The surface that this binder covers is mostly helical, a run of methionine and leucine side chains set among charged and polar ones, with a few loop residues alongside. It belongs to nicotinate-nucleotide--dimethylbenzimidazole phosphoribosyltransferase from Shewanella piezotolerans. Every structure and binding effect described here is computed, not measured.

Target sequence: MFNIKPLSSEFEEAIQQKIDTKTKPLGALGDLEGLALQIAKVLGKDNPQINNPKMMVFAADHGIASSGVSIAPSEVTAQMVRNFMAGGAAINVFTRQVGLELEVIDCGVLQPFDSDSGVIDQRLGAGTGPIHKRAAMTLGAVKQGFEMAADRIQLHHQNGCNLIALGEMGIGNTSSAAAIMSVLTGVAASDCVGRGTGIDAATFKRKQMLIEQAVLLHHSELDDPMQVLACIGGFEIVQMTGAILAAAERGMLVVIDGFIASAAALVAVNINSHCRDYMIFSHQSDEKGHYLMLEYMQAKPLLNLGLKLGEGTGAALAFPLIQAAVNFYNQMASFEDAGIEI

Starting minibinder, 91 residues: SEEIDKYLKRIVEGDGFKKRLEILKELANNENVSEDKRKYYSKLYRIGKEFFDELKEFLDEGNDDEITKEEMYEFGIFFIDLVDENIIKKL

Predicted starting complex, target first:
């Protein structure tokens, strides 16, 4: 499906030596050192550069939203997409600040956007089926979503992009993400579900119950990660998964935001484990299940600010740290360069 | 509705649901059942037990949320049917 190269360790010692001989004590830049190592290995250059970085926000609606799993109604999905296009959301503010070019992709919001809205039309349908009652989508829709995402990544790659960051918007999508996490990690749904933005105890228990129902309903199909996406996924989660796989296939860096993006990353790893090496995990979100997913993937997030907004905001805020890793690796003087003997 | 209220109370106060949980627990620990099936029955037991405990707490607190009641009602029917299909028809 995707032909992803295992990340080469051929130059790892040379890269590590370049890091270690910078004018600092060994290890003094902490996690930026591992990040620089990863970036240099992925991009495969003596002085790697991040070129034309993109923030890709994937939006879709979920049929489970009508079962009271979120404090917000489904109409908020489209309202927030319009806010992204108007420049008024947190993701707009942060991507402007850090120099990420933002694009917004309609993967399957209930109502399509006007053709002149600037929203990229990659629609797979008008909201998914409610996963606790039936499959989210057909397997054909999953395959089509992978193709659309791969074509989008190819366009960016051809234009010189070597880093994408993932964001999302979809009322109720934490339910799909929690179901995916529970299936693929084996963690009980009660530990995959967070309270989110102030849901009461009754709504929390309902959310947990509906996720468990979805996992049981689709039990016989859930051994195949493609069927996981079809049965319990989202149109945006499919295309985020496809974007990860397509970017990794092309040797691009992928910045993973929060809980929903991490669920897409988890599916991508189950499809092709080599894609893990291309992922940078931007932050640990305040969503309870996110920590467990990061541990499962052996991820070291760059930030822990208590964020729970989504949209890609953690990835956007982490980008200056990614750039800092590139800059120290390329520009910091070595002891030899500075004529310092130790 | 009154029908939903009666059904949910019957799950907690009656024996039918609890008996299904006991059967699942016994099958999950049965050496003559394949390991894959024991894991599945254990998962069904855990989910069914959590539902029972949460429904009991919901009713004991006098909680009246109609969306929650409706979803619990549908889950109860779904779970009992699922257990009956997987236990009754395969025994």
């Amino acid at each position: 499906m995707f032909n992803i190269k295992p990340l080469s360790s051929e130059f790892e010692e040379a890269i590590q030596q370049k890091i270690d001989t910078k004018t600092k004590p060994l290890g003094a830049l902490g996690d930026l050192e591992g990040l620089a190592l990863q970036i240099a290995k992925v991009l495969g250059k003596d002085n790697p550069q991040i070129n034309n970085p993109k923030m890709m926000v994937f939006a879709a609606d979920h049929g489970i939203a009508s079962s009271g799993v979120s404090i917000a109604p489904s109409e908020v999905t489209a309202q927030m997409v319009r806010n992204f296009m108007a420049g008024g959301a947190a993701i707009n503010v942060f991507t402007r600040q850090v120099g990420l070019e933002l694009e917004v992709i309609d993967c399957g919001v209930l109502q399509p956007f006007d053709s002149d809205s600037g929203v990229i039309d990659q629609r797979l349908g008008a909201g998914t089926g409610p996963i606790h009652k039936r499959a989210a989508m057909t397997l054909g829709a999953v395959k089509q979503g992978f193709e659309m995402a791969a074509d989008r990544i190819q366009l960016h790659h051809q234009n010189g992009c070597n880093l994408i960051a993932l964001g999302e918007m979809g009322i109720g999508n934490t339910s799909s993400a929690a179901a995916i996490m529970s299936v693929l990690t084996g963690v009980a749904a009660s530990d995959c579900v967070g309270r989110g933005t102030g849901i009461d105890a009754a709504t929390f228990k309902r959310k947990q119950m509906l996720i468990e129902q979805a996992v049981l309903l689709h039990h016989s199909e859930l051994d195949d990660p493609m069927q996981v996406l079809a049965c319990i996924g989202g149109f945006e989660i499919v295309q985020m998964t496809g974007a990860i796989l397509a970017a990794a296939e092309r040797g691009m860096l992928v910045v993973i935001d929060g809980f929903i993006a991490s669920a897409a990353a988890l599916v991508a790893v189950n499809i092709n484990s080599h894609c893990r090496d291309y992922m940078i995990f931007s932050h640990q979100s305040d969503e309870k299940g996110h920590y467990l997913m990061l541990e499962y993937m052996q991820a070291k997030p760059l930030l822990n600010l208590g964020l729970k907004l989504g949209e890609g905001t953690g990835a956007a805020l982490a980008f200056p740290l990614i750039q800092a890793a590139v800059n120290f690796y390329n520009q910091m003087a070595s002891f030899e360069d500075a004529g310092i003997e130790i | 509705s009154e029908e939903i209220d009666k059904y949910l109370k019957r799950i907690v106060e009656g024996d039918g649901f609890k008996k299904r949980l006991e059967i699942l627990k016994e099958l999950a620990n049965n050496e003559n059942v394949s390991e894959d099936k024991r894991k599945y029955y254990s998962k069904l037991y855990r989910i069914g037990k959590e539902f029972f405990d949460e429904l009991k707490e919901f009713l004991d607190e006098g909680n009246d949320d109609e969306i929650t009641k409706e979803e619990m009602y549908e889950f109860g029917i779904f779970f009992i049917d699922l257990v009956d299909e997987n236990i009754i028809k395969k025994l």

The binder meets the target with helices 3 and 4 and the loop between them. Its nonpolar side chains gather around target M209 and L216, while acidic ones pair with target K133, K205 and R206. Each trial alters the running best, initially the starting design.

Trial 1 is E71I. Relative to the running best, this replacement makes a far better predicted binder. The glutamate in helix 4 hydrogen-bonds to target S67 and lies against target R206 and L210. Isoleucine gives up the hydrogen bond, keeps the packing and also reaches target M209, which suggests that nonpolar contact is worth more here than the polar bond. E71I is carried forward.

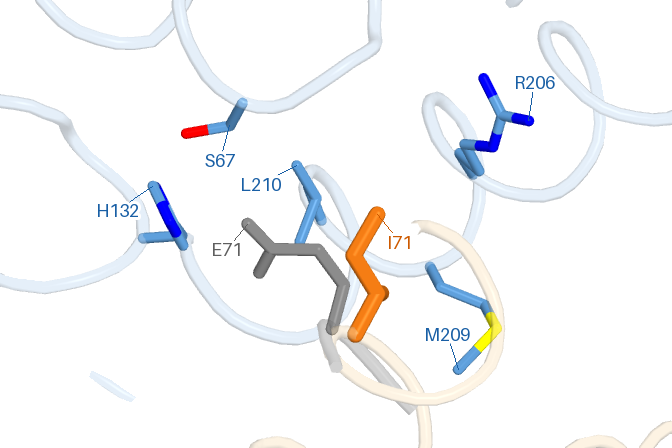
E71I beside target S67, R206, M209 and L210, with the old side chain gray, the new one orange and the target's residues blue. Only one of the repeated predictions is pictured each time, with dashes for its possible hydrogen bonds; the discussion ignores those that don't recur across predictions.

In trial 2 the binder is changed by E57D, I67M and F78L. What follows is a large impairment of predicted binding. Beforehand, binder E57 has no steady partner, I67 rests on target R206, and F78 covers target Q213, L216 and L217. The variant cannot be placed reliably, so its contacts are unknown and no single replacement can be blamed.

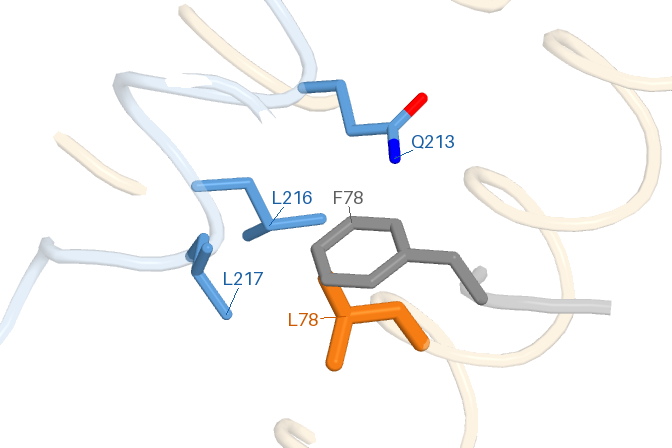
F78L with target Q213, L216 and L217.

Here is how trial 3, with K43H, E50R and I71L, turns out: it is predicted to bind worse. Binder position 43 only grazes the target with either residue. R50 turns a like-charge encounter with target E212 into a salt bridge and hydrogen-bonds to target S190 instead of Q208. L71, which branches farther from the backbone than isoleucine, loses target M209. That loss may outweigh the new charge pair, but the effects are not separated.

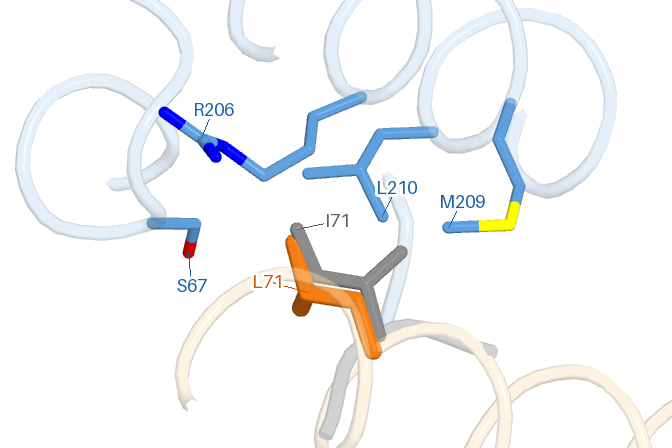
I71L with target S67, R206, M209 and L210.

The Y40I variant of trial 4 is expected to bind far less tightly than the running best. The tyrosine in helix 3 lies against target H219, whereas the isoleucine variant finds no dependable placement. A shorter, branched side chain may be a poor substitute for a flat ring beside histidine.

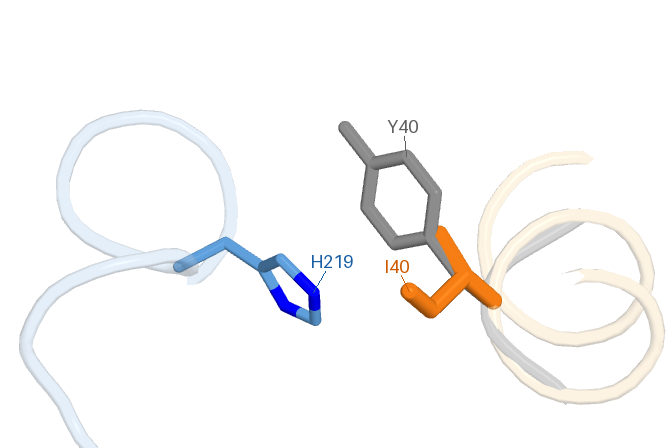
Y40I near target H219, with the variant laid onto the earlier design's pose.

Relative to the running best, Y40F in trial 5 makes a roughly equivalent predicted binder. Phenylalanine meets target H219 as tyrosine does, so the ring appears to matter and the hydroxyl to be dispensable. The running best keeps Y40.

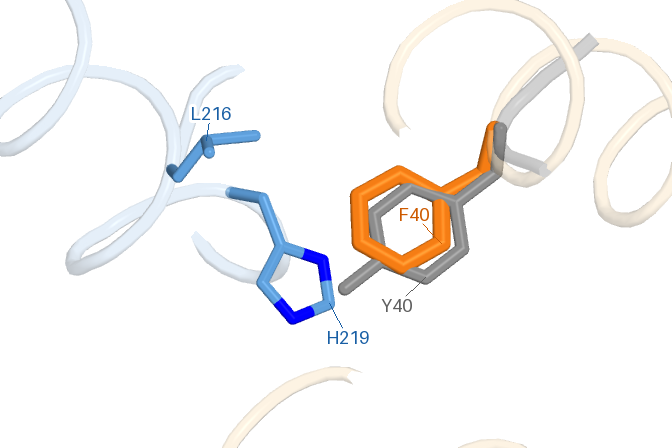
Y40F with target L216 and H219.

Trial 6 changes the binder by F78V, and computed binding is greatly impaired. Valine in helix 4 still meets target Q213 and L216 but falls short of L217. Binder L44 and I47 also lose target L216, while F75 gains target E212 and L82 gains target H219. The large ring may help seat both helices.

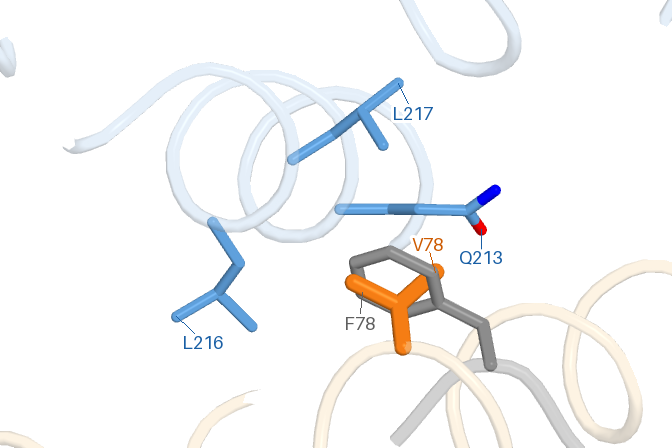
F78V with target Q213, L216 and L217.

As for trial 7, with D65W, T68Q and F79L, the variant is predicted to bind far worse. Target R206 loses its salt bridge to binder D65, its hydrogen bond to T68 and its packing with I67. W65 finds no lasting partner, Q68 lies against target K205, L79 only brushes target L216, and I71 loses target L210. Dismantling the arginine's surroundings is a plausible cost, as is removing the ring at 79.

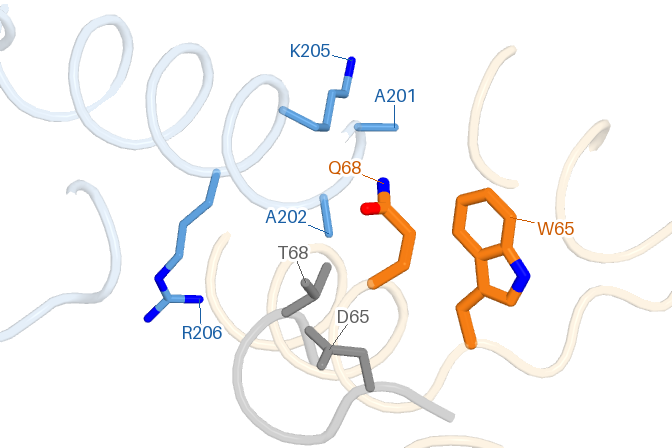
T68Q and D65W with target A201, A202, K205 and R206.

The F78S variant of trial 8 is modelled as binding far less tightly than the running best. Small, polar serine scarcely reaches target Q213 and L216, and the binder shifts. Its L44, I47 and E50 lose contacts with target L216, E212 and Q208, respectively. New polar links to target H219, D223 and Q208 apparently cannot make up for the missing ring.

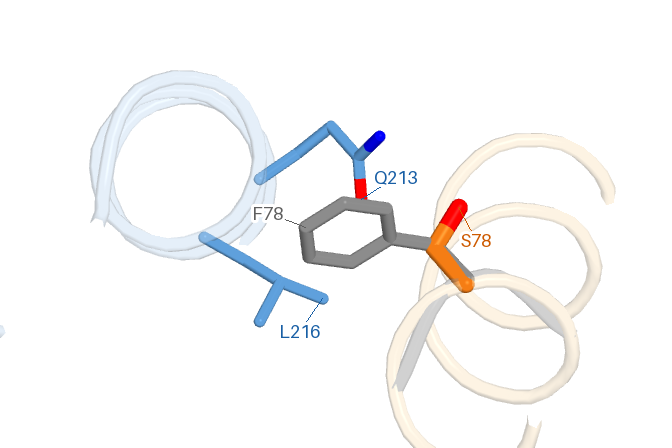
F78S near target Q213 and L216, with the old binder laid onto the new pose.

Trial 9 combines E50H, I67D and I71H, which make a poorer predicted binder than the running best. H50 lacks the hydrogen bond to target Q208, and D67 hardly meets target R206 despite its opposite charge. H71 keeps isoleucine's partners and adds target S67, while binder K43 and E57 gain target L216 and K205. Lost nonpolar character at 67 and 71 may contribute, though neither replacement is tested alone.

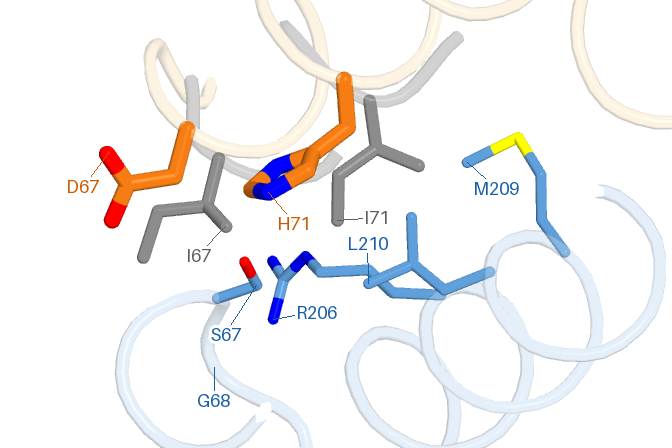
I71H and I67D with target S67, R206, M209 and L210.

In trial 10 the binder takes I47V, I71L and F75W, and predicted binding is impaired. The shorter V47 keeps target E212 but loses L216. L71 retains isoleucine's partners this time, and W75 adds a hydrogen bond to the backbone of target M209. Elsewhere, binder D65 and I67 part from target R206, and E50 loses its bond to target Q208, so the cost may be spread across the interface.

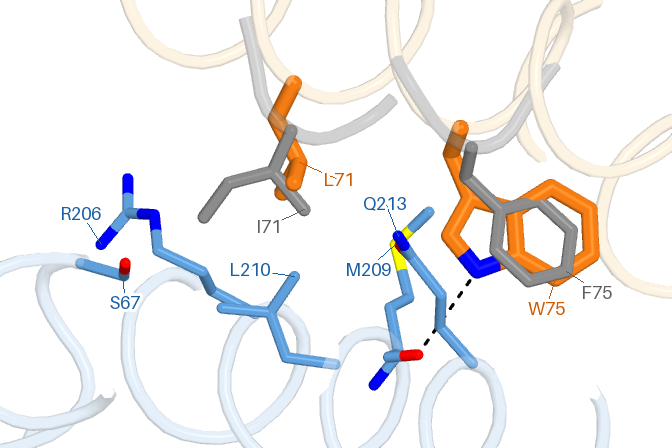
I71L and F75W with target R206, M209, L210 and Q213.

Take E54Y, trial 11: this variant is predicted to bind better. The glutamate in helix 3 both packs against target K205 and forms a salt bridge with it; tyrosine keeps only the packing. Its ring may suit the lysine's hydrocarbon stem, but the contacts do not clearly explain the gain, especially as binder F75 loses target M209. E54Y joins E71I in the running best.

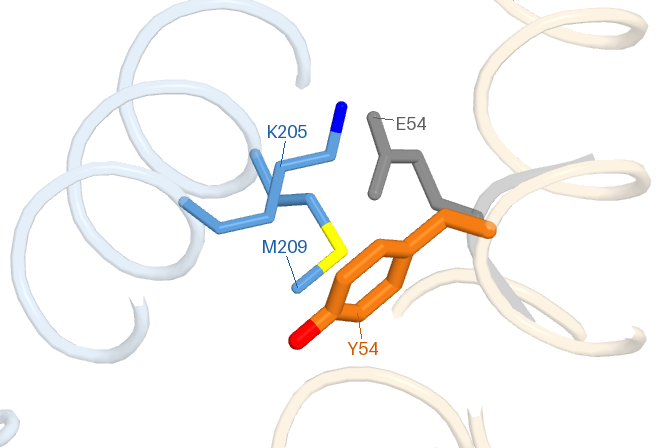
E54Y with target K205 and M209.

Trial 12 repeats Y40F on this new background, and the variant is expected to bind about as tightly as the running best. Either ring again rests on target H219, and Y40 stays.

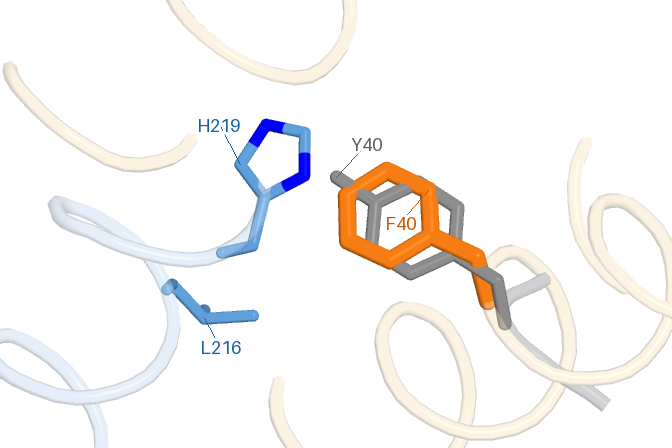
Y40F beside target L216 and H219.

Relative to the running best, M72Q in trial 13 gives a roughly equivalent predicted binder. Glutamine is polar but close to methionine in length, and it preserves helix 4's contact with target M209. Reach may count for more than polarity here. M72 is retained.

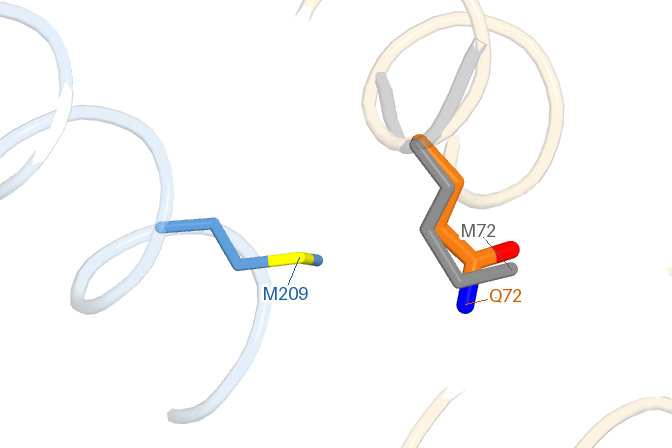
M72Q with target M209.

Trial 14 changes the binder by F75T, and a large impairment of predicted binding follows. Threonine hydrogen-bonds to target Q213 where the ring packs against it. Binder I71 loses target M209 and F79 loses target L216, although Y54 picks up M209. The bulk of F75 seems to support its neighbours along helix 4.

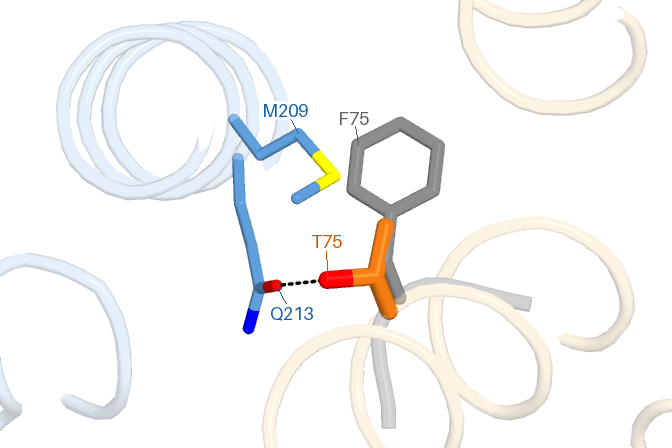
F75T with target M209 and Q213.

Now consider Y40F, K43M and L82F, trial 15: the variant is predicted to bind better. F40 keeps target H219, M43 grazes target L216 where lysine grazes V215, and F82 sets a larger side chain against target L216. Binder F75 also regains target M209. Since Y40F alone changes little, the benefit probably involves K43M, L82F or the combination. All three are carried forward.

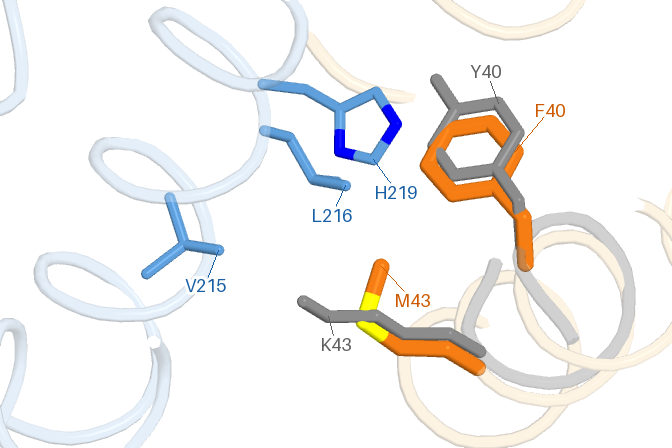
Y40F and K43M with target V215, L216 and H219.

The E61D variant of trial 16 is expected to bind about as tightly as the running best. Neither acid at this helix 3 position holds a steady target contact. The salt bridge from binder E74 to target K133 disappears at little apparent cost. E61 stays.

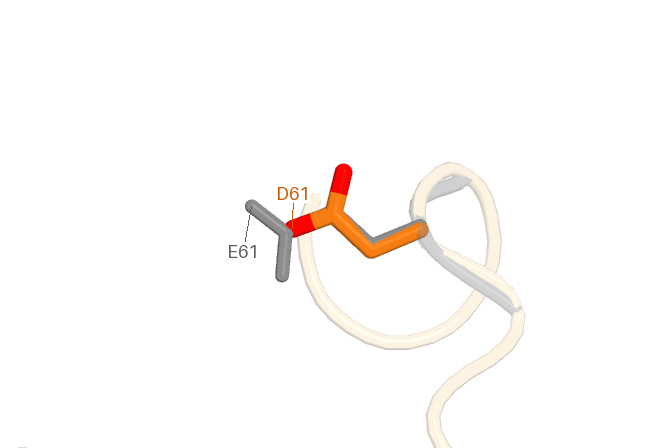
E61D, with no target residue close enough to be drawn.

The best design overall comes from trial 15. It carries Y40F, K43M, E54Y, E71I and L82F, and is predicted to bind far better than the start.

Its sequence: SEEIDKYLKRIVEGDGFKKRLEILKELANNENVSEDKRKFYSMLYRIGKEFFDYLKEFLDEGNDDEITKEIMYEFGIFFIDFVDENIIKKL

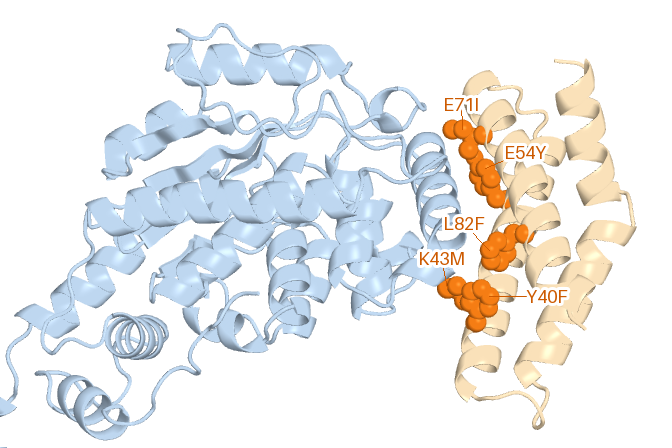
The whole final complex, with the target pale blue, the binder pale orange and the side chains that differ from the start as orange spheres.

Against this target, the predictions favor broad nonpolar coverage of M209, L210, L216 and L217. On binder helix 4, that means isoleucine at 71 and phenylalanine at 75 and 78. On helix 3, they favor tyrosine or phenylalanine at 40 against target H219, and tyrosine at 54 along target K205. The best design also surrounds target L216 with L44, I47, F79 and F82, and target R206 with D65, I67 and T68, although these residues are not tested individually. Binder positions 61 and 72 tolerate the replacements tried.

The predictions argue against shrinking the rings at binder 75 or 78, putting isoleucine at 40, or stripping target R206 of its partners. An added hydrogen bond or salt bridge is not enough in these variants when nonpolar packing is lost along with it.